# Editing a nanobody against a bacterial TfoX/Sxy family protein

The target is a bacterial TfoX/Sxy family protein.

Target sequence: MPSDKSFAAYIADQASDAGVITTRSMMGEFMVYCDGVYTAIIADNRVYVKATEAGRAFIGTPVEGQPYPGAKPCFDIGTRFEDSRWFSHLIRISRQELESKPTGKSRKK

Starting nanobody, numbered sequentially along the chain: QVQLQESGGGLVQPGGSLRLSCAASGSISSFDFMGWYRQPPGKQREWVATIVGSGDIFYADSVKGRFAISRDNAKNTVYLQMNDLKPEDTAVYYCNALGDVRVSWGQGTQVTVSS

The two are predicted to dock like this:
Amino acid sequence: MPSDKSFAAYIADQASDAGVITTRSMMGEFMVYCDGVYTAIIADNRVYVKATEAGRAFIGTPVEGQPYPGAKPCFDIGTRFEDSRWFSHLIRISRQELESKPTGKSRKK
Amino acid sequence: QVQLQESGGGLVQPGGSLRLSCAASGSISSFDFMGWYRQPPGKQREWVATIVGSGDIFYADSVKGRFAISRDNAKNTVYLQMNDLKPEDTAVYYCNALGDVRVSWGQGTQVTVSS
Repeated sequence: MPSDKSFAAYIADQASDAGVITTRSMMGEFMVYCDGVYTAIIADNRVYVKATEAGRAFIGTPVEGQPYPGAKPCFDIGTRFEDSRWFSHLIRISRQELESKPTGKSRKK
Repeated sequence: QVQLQESGGGLVQPGGSLRLSCAASGSISSFDFMGWYRQPPGKQREWVATIVGSGDIFYADSVKGRFAISRDNAKNTVYLQMNDLKPEDTAVYYCNALGDVRVSWGQGTQVTVSS
């Protein structure tokens, strides 16, 4: 079974068709960036994609959950990251919306 | 703005086939994706199939091997060929698309699979 670091590396690989994927470790969680835009988070070995209008429509009826206490709801995509082309497309359209409409994590200098 | 209109729904017996169409008005050369969704009676809308701009195609497990999505760019139309239909496929079928600015949804077409 992959560890948290191994899982984060796997998820980055599964999303790699979306752009340049990087991750940052944060208190046992991994923030996932696509072309420098915070787009998803890995918490408790689950993948949560930040909520966007484009992502909601692409998924259809997304399962929403909090990746950690106090977080805004994100899309819990279950095992759908295993379809790397589907997952990469979700990440790309989410990144595009997030970079044009900053969320609760506003840009900082 | 893109407007979407579904057609091709109807009443069909189990084992039968239907072909749904989703006609888009406006440019579709820049669509990120077009997809099919359905809402069974008394249930939440669920995803069925998607075709993305690159041509990649995705299906829900429940329809793999029975349904086929395709696109005709010349007619600005996406199709859903539904074969071996079952009573559980009964639903209102919707298409959507992500275009230049925002997501558009069609009004829906009823598919009823019943003897």

All structures and binding outcomes here are computational predictions, and none has been measured.

## The aromatic core and its charged rim

Looking at F33W with D56E, the predicted binding verdict is strongly unfavorable, so the starting design remains our reference. Binder Phe33, in CDR1, sits against target Ala57, Phe58 and Ile93, while binder Asp56, in CDR2, forms a salt bridge with target Arg85. With both enlarged, the nanobody cannot be placed reliably. The indole may crowd that hydrophobic patch, but either edit could be responsible.

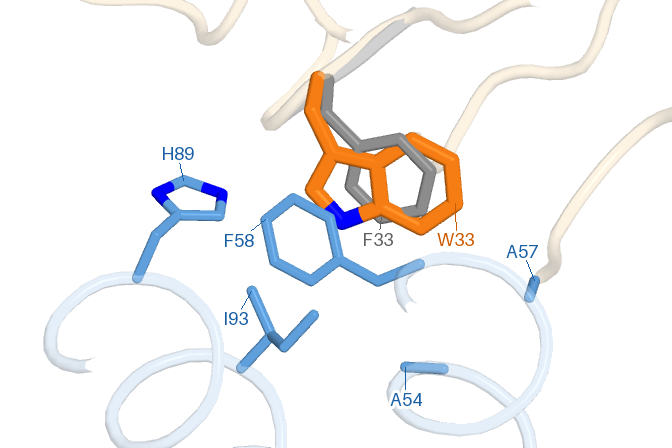
F33W laid onto the reference pose, with the old side chain gray, the new one orange, and target Ala54, Ala57, Phe58, His89 and Ile93 blue. Each close-up shows one of several predicted models, with close polar atoms joined by dashes; the description keeps to bonds found in a majority of the models.

Honestly, the variant with F58W and L98F looks like an improvement in predicted binding, and it becomes the reference. Binder Phe58, in CDR2, lies against target Asp83, Arg85 and Trp86. Tryptophan keeps those neighbors, reaches the target's own Phe58 and hydrogen-bonds to Asp83, which a phenyl ring cannot do. In CDR3, binder position 98 trades target Ala54 and Ile93 for Ala57, and some framework contacts rearrange. The indole is the tempting explanation, though the edits arrive together.

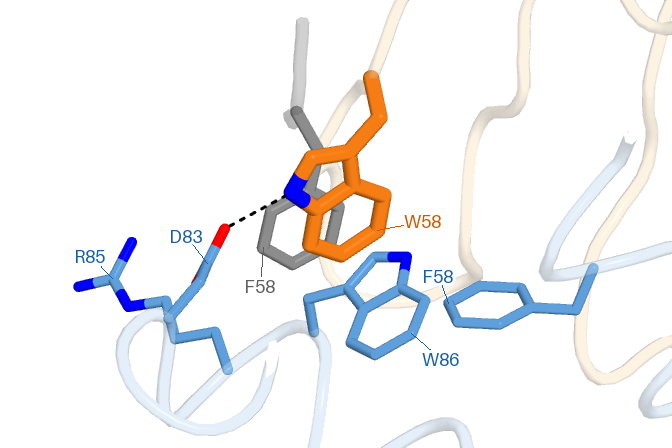
F58W beside target Phe58, Asp83, Arg85 and Trp86.

Introducing G53S and W58F sharply decreases predicted affinity, leaving no dependable model of the complex. Going back to phenylalanine removes the hydrogen-bond donor for target Asp83. Binder Gly53 has no persistent target contact, but a serine there could disturb the shape of CDR2, so we cannot blame the ring alone.

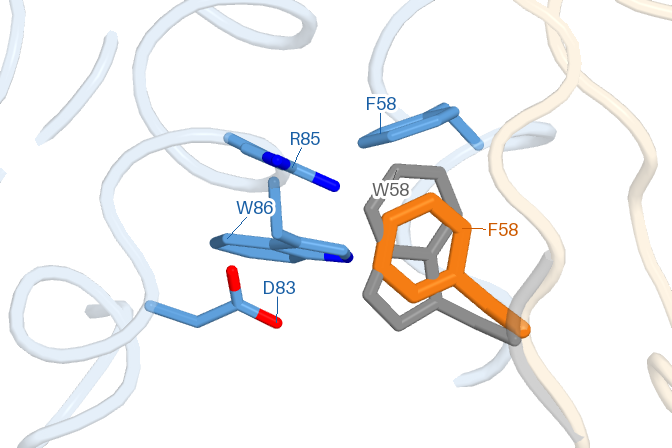
W58F laid onto the reference pose, with target Phe58, Asp83, Arg85 and Trp86.

Applied to the reference, F33H with D56A strongly disfavors predicted binding, and the nanobody finds no convincing orientation. Histidine offers a smaller, more polar ring to target Ala57, Phe58 and Ile93, and alanine gives up the charge that pairs with target Arg85. Both are plausible costs.

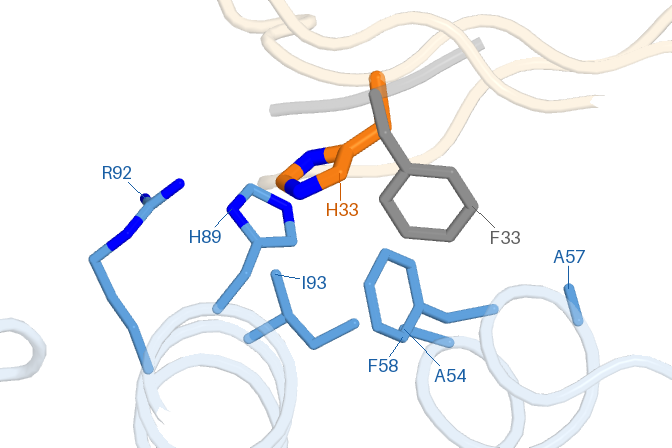
F33H laid onto the reference pose, with target Ala54, Ala57, Phe58, His89, Arg92 and Ile93.

For F33Y with V52L, the computed verdict is strongly unfavorable. Tyrosine brings a hydroxyl to the nonpolar patch under binder Phe33, and leucine adds bulk where binder Val52 meets target His89. Crowding is a reasonable guess, but the complex is too uncertain for us to read new contacts.

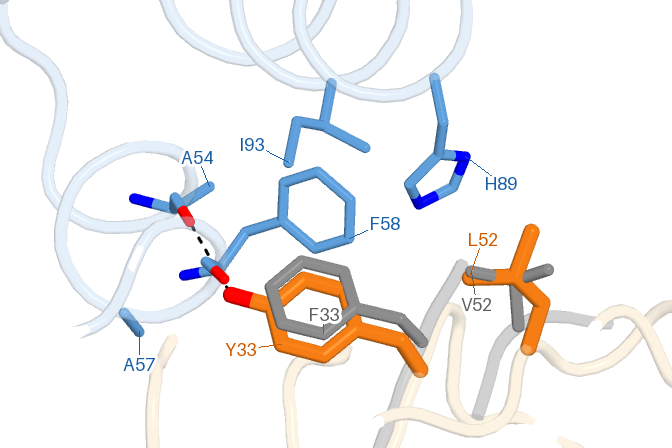
F33Y and V52L with target Ala54, Ala57, Phe58, His89 and Ile93.

## CDR1 and CDR3 along the target helices

Frankly, the variant with D32T and F98Y looks like a large step backward in the prediction. Binder Asp32 forms a salt bridge with target Arg92 and leans on Ile93, whereas neutral threonine only grazes target His89 and Ile93. The binder's ring at 98 moves from target Ala57 to Ala54, and the whole nanobody shifts. Losing the charge pair may matter, though the added hydroxyl at 98 could too.

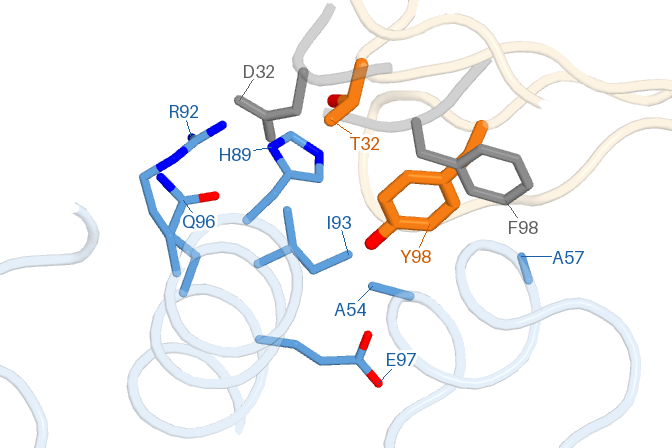
D32T and F98Y with target Ala54, Ala57, His89, Arg92, Ile93, Gln96 and Glu97.

Introducing N96I increases the binder's predicted affinity, and the edit is carried forward. In the reference, binder Asn96 has no lasting target contact. Isoleucine rests on target Ala57, plausibly giving that methyl group a better-matched, nonpolar neighbor. Elsewhere, binder Asp32 gains a backbone hydrogen bond to target His89, binder Tyr37 meets target Gly60, and binder Phe98 moves from target Ala57 to Ala54.

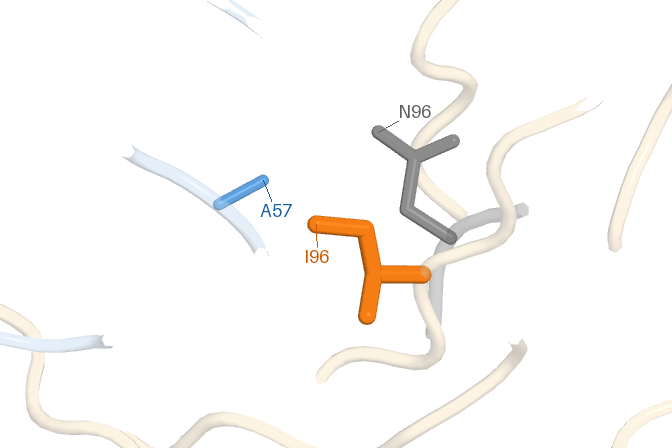
N96I beside target Ala57.

Applied to this reference, D32E favors binding in the model and is kept. Binder Asp32 at this stage contacts target His89 and Ile93 but lacks its earlier salt bridge. Glutamate preserves those contacts, pairs with target Arg92 and lies along Arg92 and Gln96. Since the charge is unchanged, the gain probably comes from the reach of the extra methylene.

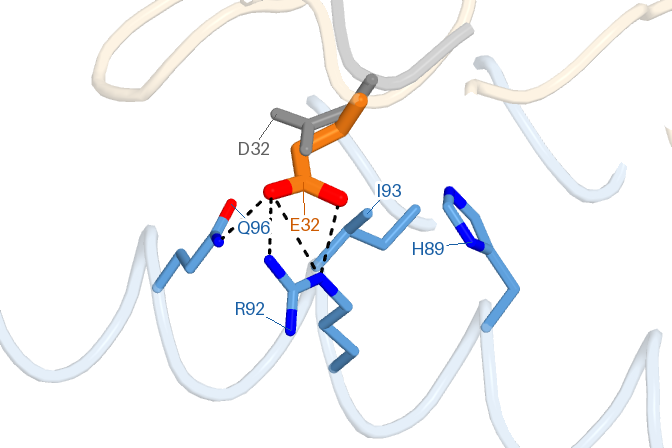
D32E with target His89, Arg92, Ile93 and Gln96.

Looking at D100Y, the predicted verdict is strongly unfavorable. Binder Asp100, in CDR3, only skims target Gln96, Glu97 and Ser100. Tyrosine settles against target Gln96 and hydrogen-bonds to Glu99, which looks like a gain on paper. The contacts do not explain this result.

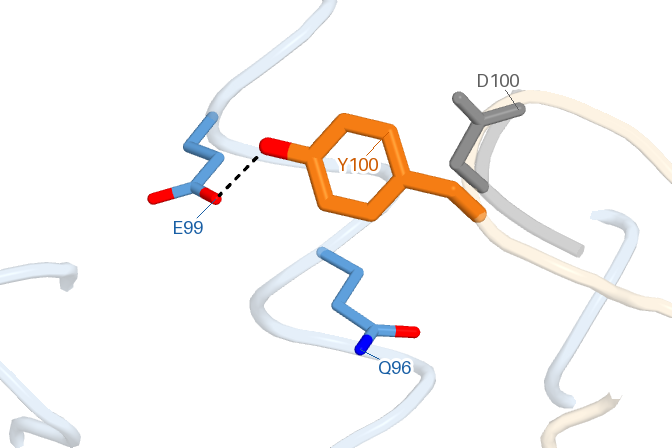
D100Y with target Gln96 and Glu99.

## CDR2 around the target's Phe58

The variant with T50N and G99A honestly looks like a predicted improvement, and it takes over as the reference. Binder Thr50 touches target Phe58, and asparagine adds a hydrogen bond to that residue's backbone. Binder Gly99 brushes target Gln96, while Ala99 has no regular partner. Binder Val52, Ile96 and Val101 also gain contact with target Phe58, Ala57 and Glu97, respectively. This comparison alone cannot tell us which edit helps.

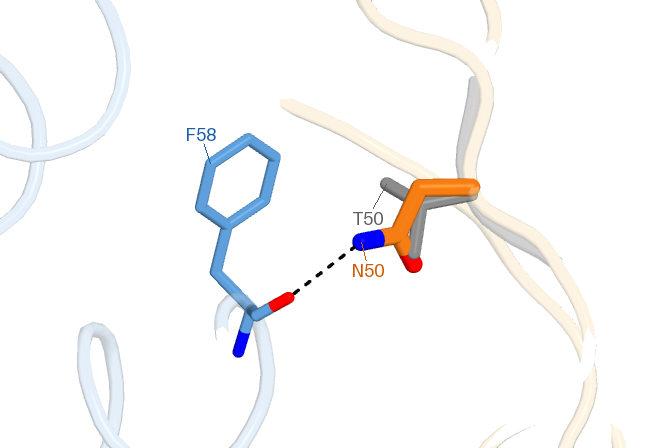
T50N beside target Phe58.

Introducing W58H greatly lowers the expected affinity, and no trustworthy arrangement of the complex emerges. Binder Trp58 spans target Phe58, Arg85 and Trp86 while hydrogen-bonding to Asp83. Histidine can also donate a hydrogen bond, so this single edit suggests that the broad surface of the indole matters, or its reach toward target Asp83.

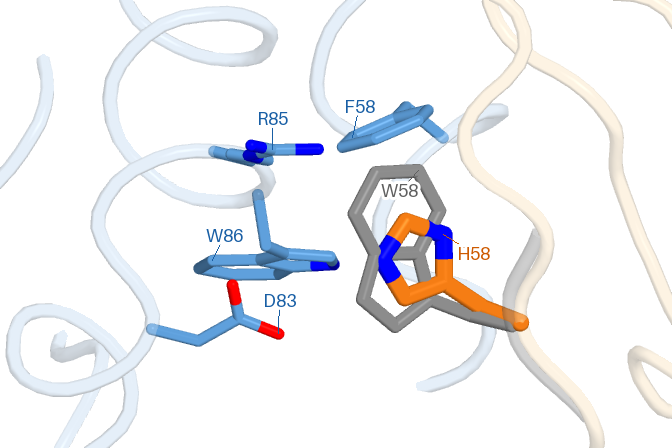
W58H laid onto the reference pose, with target Phe58, Asp83, Arg85 and Trp86.

## The surface around the target's Ile93

Applied to the reference, F98I strongly disfavors modelled binding. Binder Phe98 now bridges target Ala54 and Ile93, but isoleucine reaches only Ala54. Binder Glu32 also loses its salt bridge to target Arg92 and its hydrogen bond and packing with Gln96. The ring may therefore help seat CDR1 as well as fill its own site.

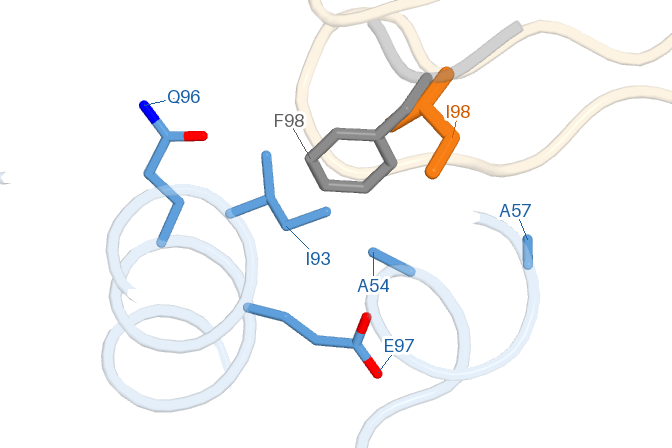
F98I with target Ala54, Ala57, Ile93, Gln96 and Glu97.

For E32S with F33D, the binding prediction is heavily unfavorable. Serine keeps none of binder Glu32's contacts with target His89, Arg92, Ile93 and Gln96. Binder Asp33 finds a hydrogen bond to target His89 but leaves Ala57, Phe58 and Ile93, and binder Asn50 and Ile96 lose packing too. The new polar contact apparently cannot make up for all that.

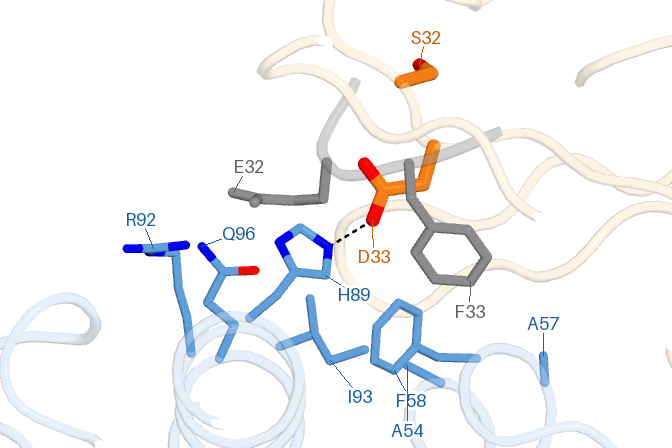
E32S and F33D with target Ala54, Ala57, Phe58, His89, Arg92, Ile93 and Gln96.

Honestly, the F33A variant looks like a big step backward in computed binding. Where the ring covers target Ala57, Phe58 and Ile93, alanine makes only glancing contact with His89. Binder Phe98 picks up target Ala57 and Phe58, as if moving into the vacancy, while binder Glu32 loses contacts with target His89, Ile93 and Gln96. With position 33 changed alone, we can infer that its ring supports the surrounding interface.

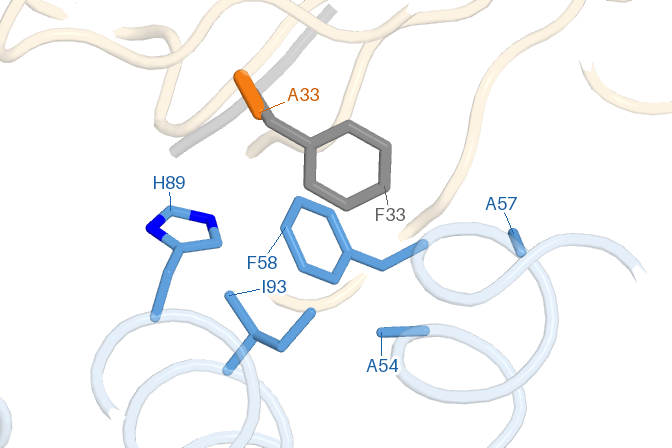
F33A with target Ala54, Ala57, Phe58, His89 and Ile93.

## Across the CDR face

Introducing D56I and W58F decreases predicted affinity. Binder Ile56 still lies against target Arg85 but cannot form the aspartate's salt bridge. Binder Phe58 retains target Phe58 and Trp86, while losing Arg85 and the hydrogen bond to Asp83. Nonpolar contact alone seems a poorer match for this charged edge, though we cannot apportion the loss between the edits.

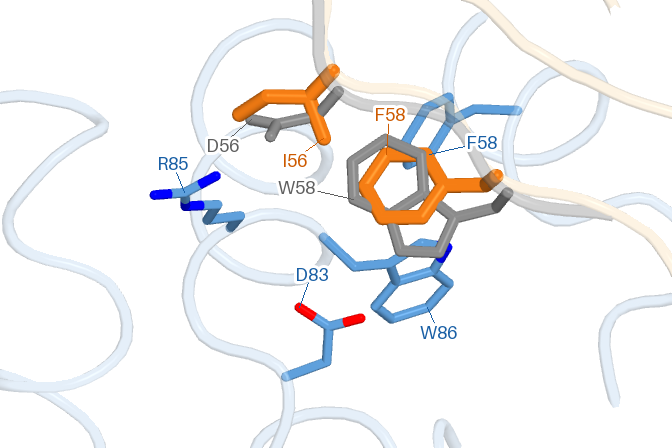
D56I and W58F with target Phe58, Asp83, Arg85 and Trp86.

Made on the reference, F33Y with V103Y is predicted to disfavor binding strongly, and the binding geometry becomes uncertain. Binder Val103, in CDR3, sits against target Glu53 and Ala57, and binder Phe33 shares that alanine. Tyrosines at both positions may overfill the area. This echoes the earlier F33Y variant, although neither tests that edit alone.

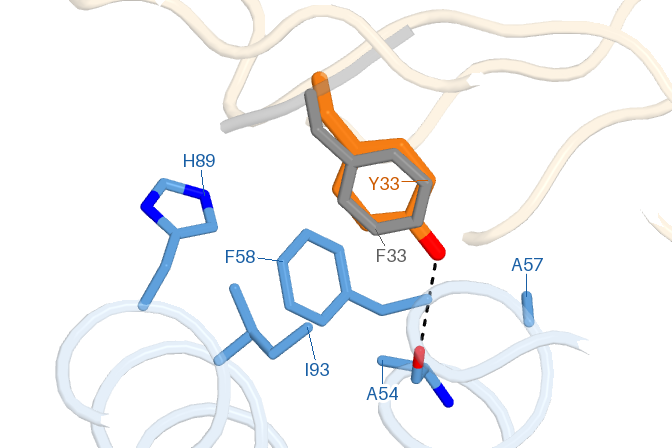
F33Y with target Ala54, Ala57, Phe58, His89 and Ile93.

Looking at V101A, the predicted verdict is neutral, and the reference stands. Binder Val101 rests against target Glu97, whereas alanine only brushes Gln96, Glu97 and Ser100. Binder Tyr37 also slips off target Gly60. A valine against this polar stretch of helix probably contributes little.

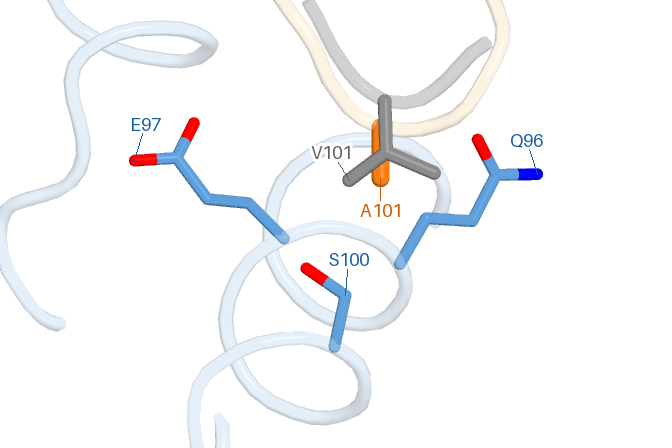
V101A with target Gln96, Glu97 and Ser100.

Frankly, the N50T variant looks like a wash in the prediction, so binder Asn50 stays. Threonine still touches target Phe58, but the backbone hydrogen bond goes, as does binder Val52's contact with that residue. That bond therefore seems dispensable, which points to G99A as a possible source of the earlier gain. Alanine might stiffen CDR3, though the contacts cannot establish that.

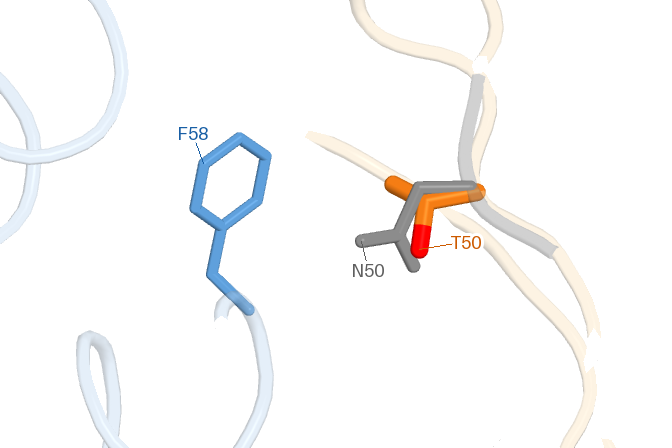
N50T beside target Phe58.

Introducing I96L and V103L leaves predicted affinity about unchanged, and neither edit is kept. Binder Leu96 meets target Ala57 more lightly than isoleucine does, binder Leu103 keeps target Glu53 and Ala57, and binder Tyr37 loses target Gly60. These aliphatic swaps seem to be tolerated, at least together.

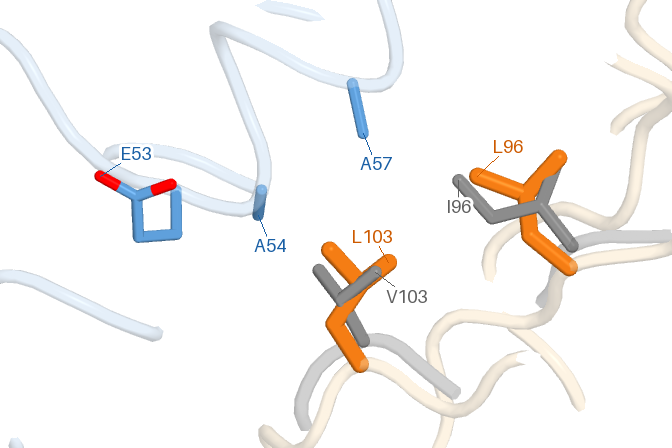
I96L and V103L with target Glu53, Ala54 and Ala57.

## The whole interface

The best design carries D32E, T50N, F58W, N96I, L98F and G99A. It is predicted to bind far better than the starting nanobody, and its interface is modelled with confidence.

Final sequence: QVQLQESGGGLVQPGGSLRLSCAASGSISSFEFMGWYRQPPGKQREWVANIVGSGDIWYADSVKGRFAISRDNAKNTVYLQMNDLKPEDTAVYYCIAFADVRVSWGQGTQVTVSS

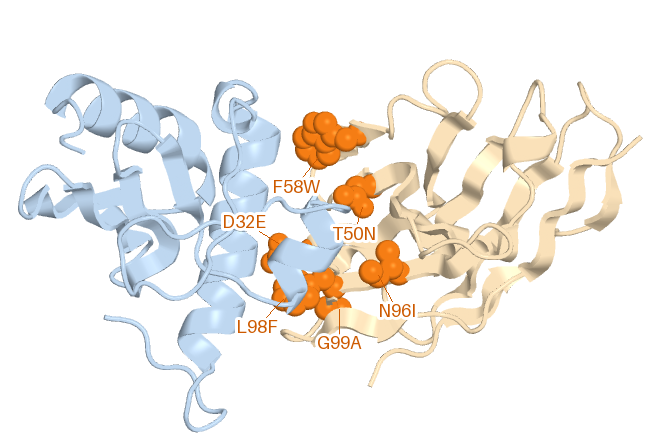
The final complex, with the target pale blue, the binder pale orange and the side chains that differ from the start as orange spheres.

The predictions favor an aromatic core on the binder: Phe33 over target Ala57, Phe58 and Ile93, Phe98 across target Ala54 and Ile93, and Trp58 against target Phe58, Arg85 and Trp86 with a hydrogen bond to Asp83. Around that core they favor acidic side chains that reach the target's arginines, namely binder Glu32 for Arg92 and, less certainly because it is never edited alone, binder Asp56 for Arg85. Aliphatic residues at binder positions 96 and 103 suit the surface around target Ala57. Binder Ala99 is worth retaining, while position 50 accepts asparagine or threonine and position 101 valine or alanine.

The predictions argue against shrinking the binder's core rings or placing tyrosine at its position 100. Variants that enlarge binder Phe33, make it more polar or remove the charge at 32 or 56 also fare poorly, though each carries a second edit that may share the blame.